# Mutating a minibinder against a bacterial aldolase

The binder covered a surface of strands and loops, flanked by helices, where exposed hydrophobic side chains lay among charged ones. That surface belonged to bacterial 2,4-dihydroxyhept-2-ene-1,7-dioic acid aldolase, possibly represented here by a single domain.

Target sequence: MPKFHARVATPRASRNMTRLFKHFAHKGEVRLEDQQAEVVFVFGECRMFAGPDQLLIDCQAAAGEAEKRLRFVIADHLNRFSGDEALQVEWQDGPQPDAPAEWPA

The starting design, a helical minibinder of 82 residues, was the first lead: MSREEKRARFRRLFAELEAAAAEVKRSGSPEARRRLRRKLEELATFVQASGLMRELYRENRERFAALFGEVFRLLAEEEERQ

Each mutant was made from the current lead and compared with it. All structures and binding outcomes came from computational prediction, and none was measured.

## 1. F72V

The predicted effect of F72V was negative. In the binder's third helix, Phe72 had rested against the target's Phe43, Glu65, Ala66 and Arg69. Valine reached only Glu65, suggesting that this patch needed a larger side chain.

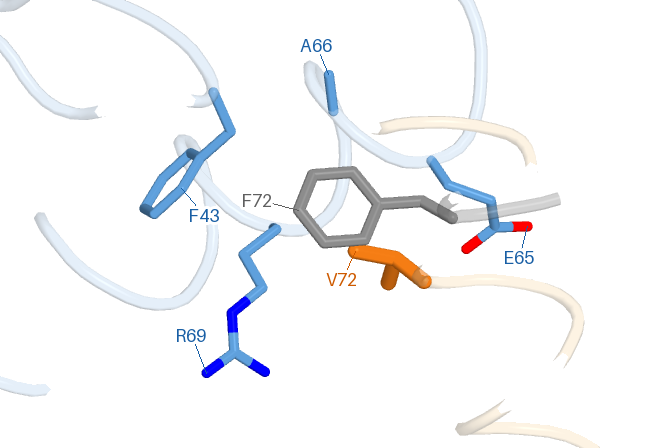
F72V near target Phe43, Glu65, Ala66 and Arg69, with the old side chain gray, the new one orange and target residues blue. In every panel, a dashed line is a polar contact in that particular model; the text follows the consensus of the predictions, so the two can differ.

## 2. M53V

M53V made essentially no predicted difference, and the current lead stayed. Valine in the third helix kept methionine's backbone hydrogen bond to target Glu29 and its packing with Glu29, Val40 and Phe41. It lost target Gly28, perhaps offset by new contacts from binder Val47 and Arg54.

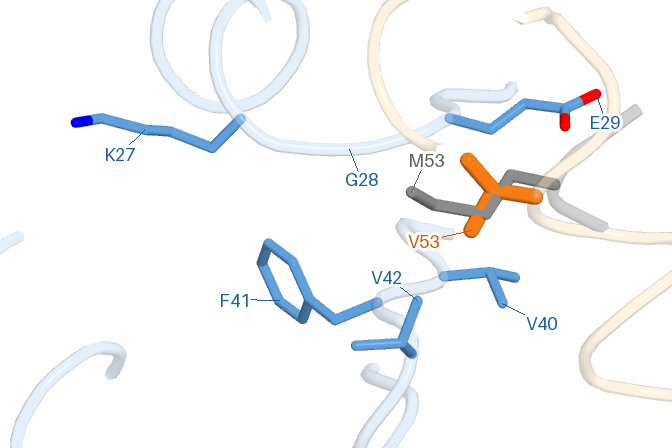
M53V beside target Gly28, Glu29, Val40 and Phe41.

## 3. R54L

R54L had a strongly negative predicted effect. Binder Arg54 had lain across target Glu29, Arg31 and Val40, forming a salt bridge with Glu38 and hydrogen bonds with Glu29 and Ala105. With leucine, whose side chain can form neither kind of bond, the binder could not be placed reliably.

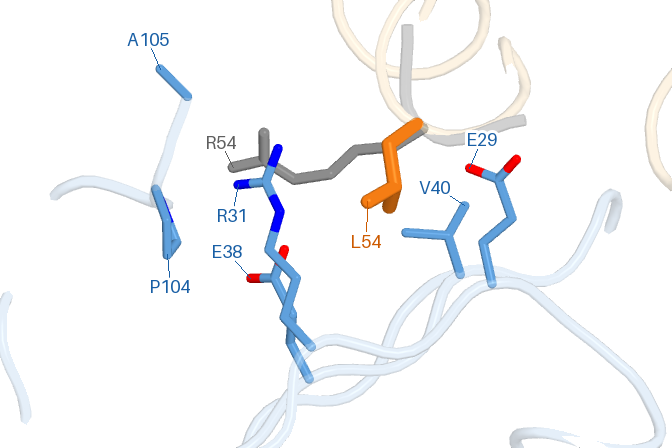
R54L with target Glu29, Arg31, Glu38, Val40 and Ala105.

## 4. R73D

For R73D the predicted effect was positive, and the mutant became the current lead. Late in the third helix, arginine had only grazed target Glu65, whereas aspartate hydrogen-bonded to its backbone. Binder Phe68 also gained contact with target Phe43. These gains apparently outweighed the proximity of like charges.

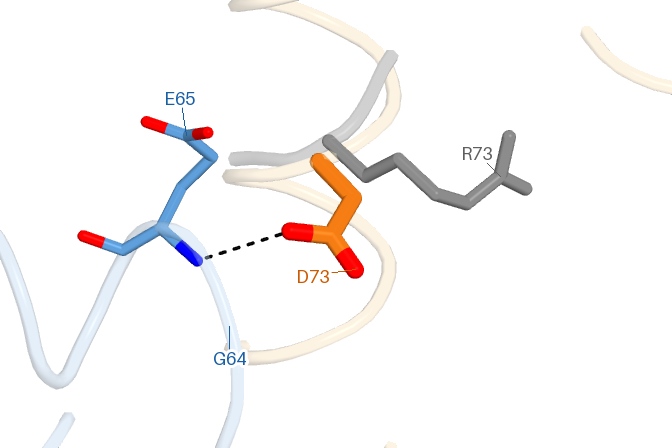
R73D next to target Gly64 and Glu65.

## 5. F64W

F64W produced a positive predicted effect and was carried forward alongside R73D. Binder Phe64 had leaned on Val42 in a target loop. Tryptophan kept that contact and added a hydrogen bond to the Val42 backbone, a likely benefit of its indole NH. Nearby packing also shifted, with binder Met53 and Phe72 reaching Val42 as Tyr57 left it.

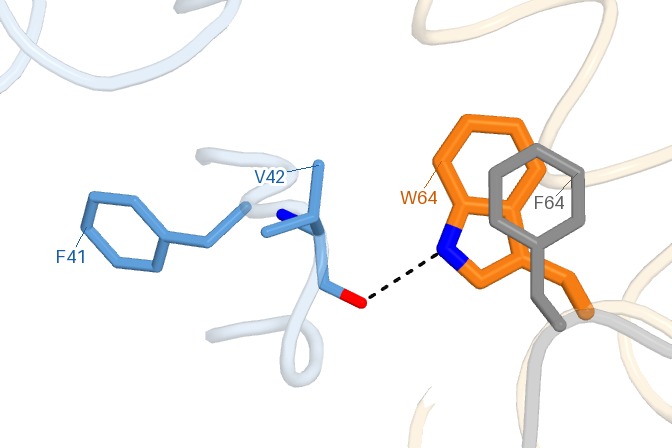
F64W beside target Phe41 and Val42.

## 6. Q48N

With Q48N the predicted effect was negative. Gln48, in the binder's second helix, had sat against target Lys27. Asparagine offered the same amide on a shorter arm and only brushed Lys27 and Gly28, so reach probably mattered.

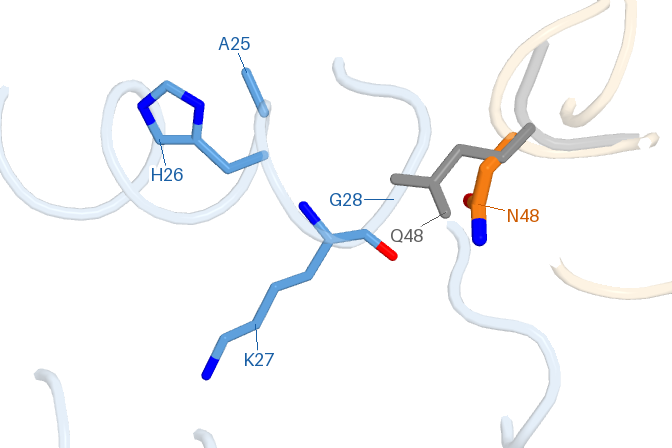
Q48N near target Lys27 and Gly28.

## 7. E70A

E70A was negative in its predicted effect. Neither glutamate nor alanine at this third-helix position touched the target consistently, so the contacts did not explain the result.

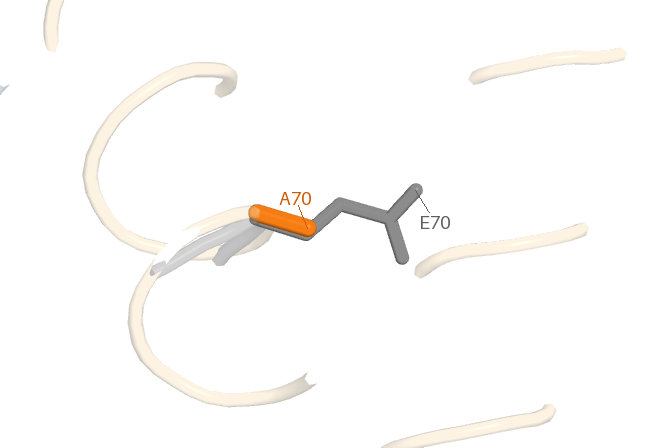
E70A, with no target residue close enough to draw.

## 8. Y57R

The prediction for Y57R was negative. Binder Tyr57 had contacted target Val40 and Glu45, hydrogen-bonding to the latter. Arginine met Gly44 and formed a salt bridge with Glu45, but gave up Val40, while binder Arg61 lost its own bridge to Glu45. The new charge may simply have displaced an existing pairing at the cost of the ring's packing.

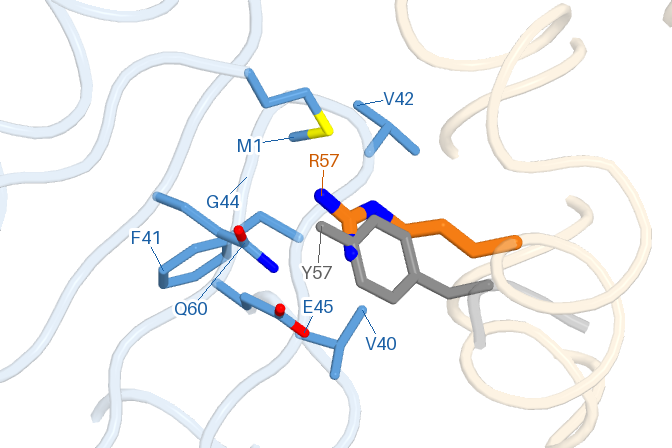
Y57R among target Val40, Gly44 and Glu45.

## 9. D73H

D73H gave a negative predicted effect. Histidine removed the like-charge pairing of binder Asp73 with target Glu65, but lost the backbone hydrogen bond and made only marginal contact, as arginine had. The bond appeared to matter more than the charge.

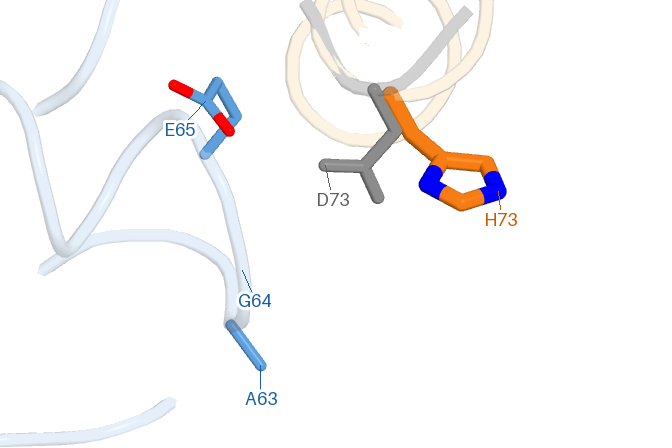
D73H near target Ala63, Gly64 and Glu65.

## 10. M53N

The predicted effect of M53N was sharply negative, and no dependable binding arrangement emerged. Binder Met53 had nestled among target Gly28, Glu29, Val40, Phe41 and Val42. Since valine had been tolerated, the likely problem was a polar amide in a largely nonpolar site rather than reduced size.

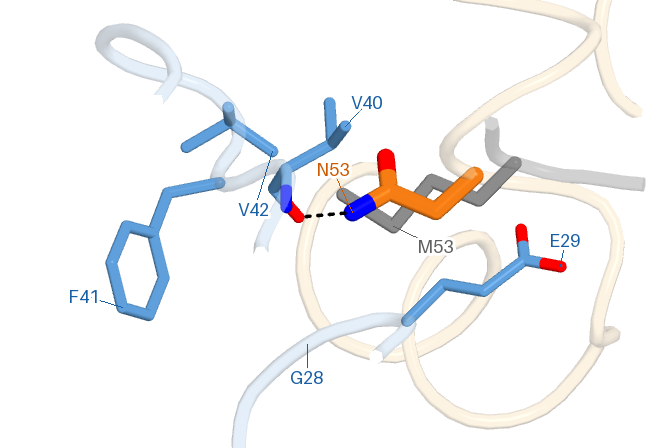
M53N with target Gly28, Glu29, Val40, Phe41 and Val42.

## 11. W64R

W64R brought a large negative predicted effect. Binder Trp64 had both covered target Val42 and bonded to its backbone, while arginine made no lasting target contact. Binder Met53 also lost Val40 and Val42. Although arginine can donate hydrogen bonds, this site seemed to need an aromatic face.

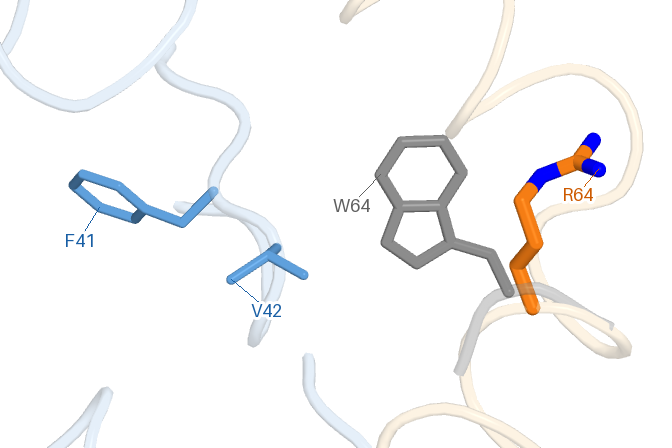
W64R beside target Phe41 and Val42.

## 12. R58M

For R58M, the predicted effect was negative. In the current lead, binder Arg58 had rested against the target's terminal Ala105, whereas methionine only skimmed Glu38, Val40 and Glu45. Losing a positive charge near those glutamates may also have hurt, although the salt bridges seen in the starting design were not evident in this lead.

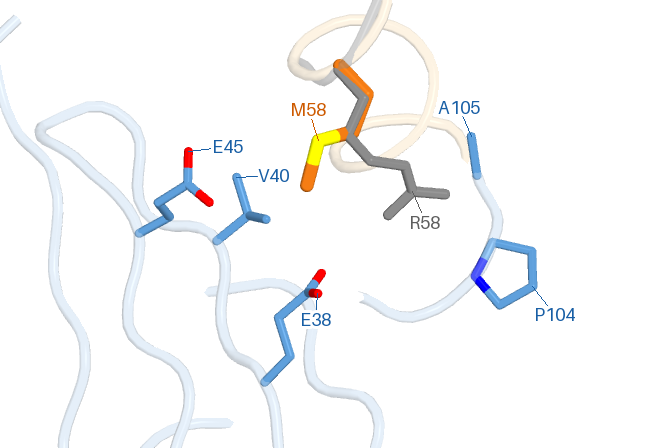
R58M near target Glu38, Val40, Glu45 and Ala105.

## 13. R54Y

R54Y had a negative predicted effect. Tyrosine spread across target Glu29, Val30, Arg31, Glu38 and Val40 and hydrogen-bonded to the backbones of Arg31 and Glu38. However, arginine's salt bridge to Glu38 and backbone bond to Glu29 were gone. Together with R54L, this suggested that polar contacts were important here and that the charged one was hard to replace.

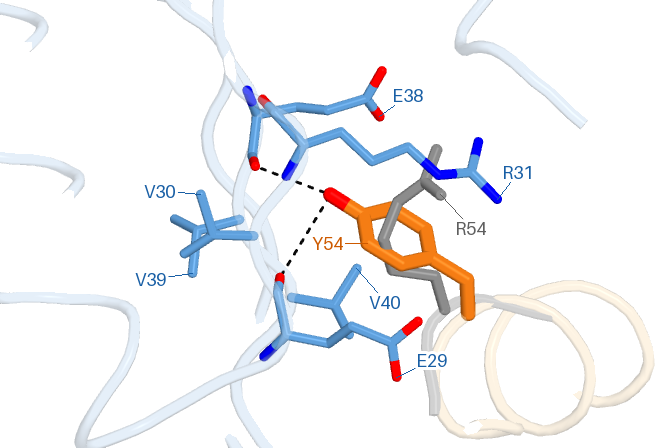
R54Y across target Glu29, Val30, Arg31, Glu38 and Val40.

## 14. G51N

The predicted effect was strongly negative for G51N. In the loop before the binder's third helix, both residues made only slight contact with target Glu29, leaving the loss unexplained by contacts. The turn may have depended on glycine's small size or backbone freedom.

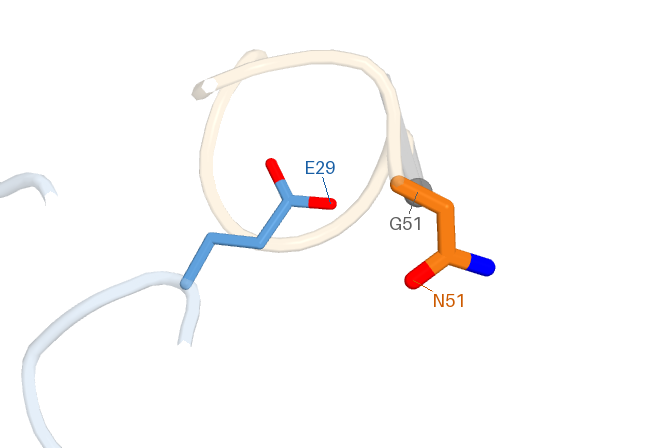
G51N near target Glu29.

## 15. M53L

M53L had a positive predicted effect and joined R73D and F64W in the current lead. Leucine retained the backbone bond to target Glu29 and the packing with Glu29, Val40 and Phe41, but gave up Gly28 and Val42. Binder Tyr57 regained target Gly44. Valine had made the same direct contacts without a gain, so leucine's advantage may have been a closer fit of shape.

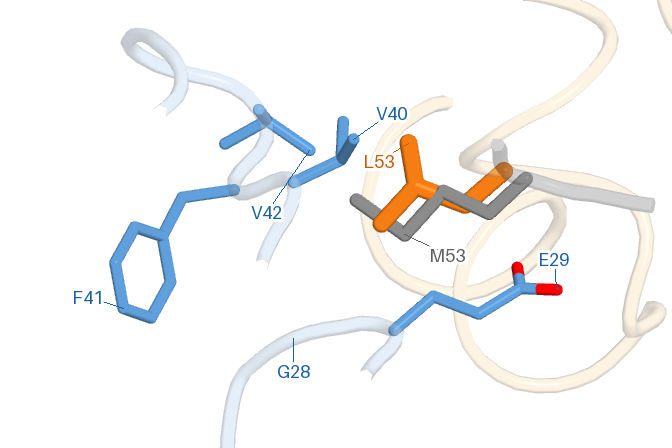
M53L beside target Glu29, Val40, Phe41 and Val42.

## 16. Y57L

Y57L was strongly negative in its predicted effect. Binder Tyr57 had spanned target Val40, Gly44 and Glu45 and hydrogen-bonded to Glu45. Leucine kept only Val40, and binder Arg58 and Arg61 lost their contacts with target Pro104. With Y57R, this suggested that the site needed tyrosine's ring and polar tip together.

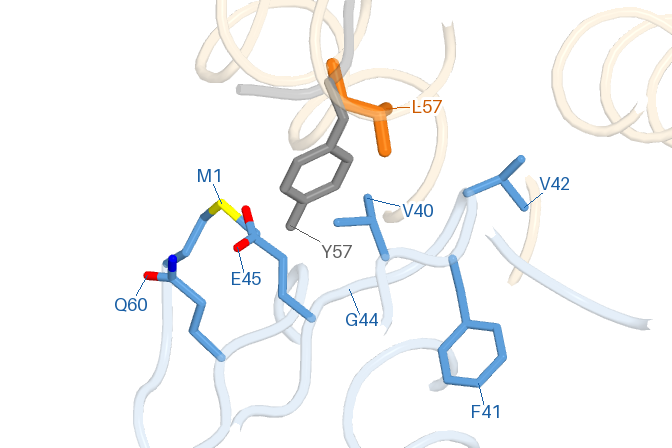
Y57L among target Val40, Gly44 and Glu45.

## The final design

The best design carried M53L + F64W + R73D. Its predicted binding was far better than that of the start, and its interface was modelled with confidence.

Final sequence: MSREEKRARFRRLFAELEAAAAEVKRSGSPEARRRLRRKLEELATFVQASGLLRELYRENRERWAALFGEVFDLLAEEEERQ

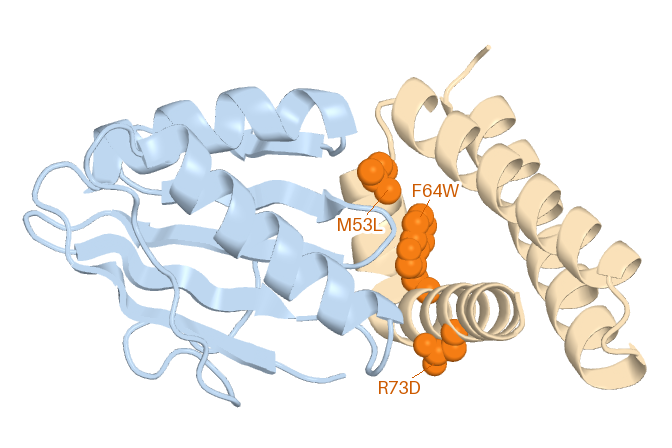
The final complex, with the target pale blue, the binder pale orange and side chains that differ from the start as orange spheres.

## What the target wants from a binder

The predictions favored a helix laying nonpolar side chains along the target's Val40 to Phe43 stretch. On the binder, this meant leucine at 53, tryptophan at 64 to cover target Val42 and bond to its backbone, and phenylalanine at 72 against target Phe43. Tyrosine at 57 linked that hydrophobic patch to target Glu45.

Around this core, the predictions favored arginines at binder positions 54 and 58, facing target Glu38 and Glu45. Binder Arg61 also paired with Glu45, although it was never varied. At the edges, binder Gln48 and Asp73 hydrogen-bonded to the backbones of target Lys27 and Glu65.

The predictions disfavored a polar amide at binder position 53, arginine at 57 or 64, aliphatic replacements at 54, 57 or 58, and shorter side chains at 48 or 72. They also favored keeping binder Gly51 and Glu70, even though these made little or no contact with the target.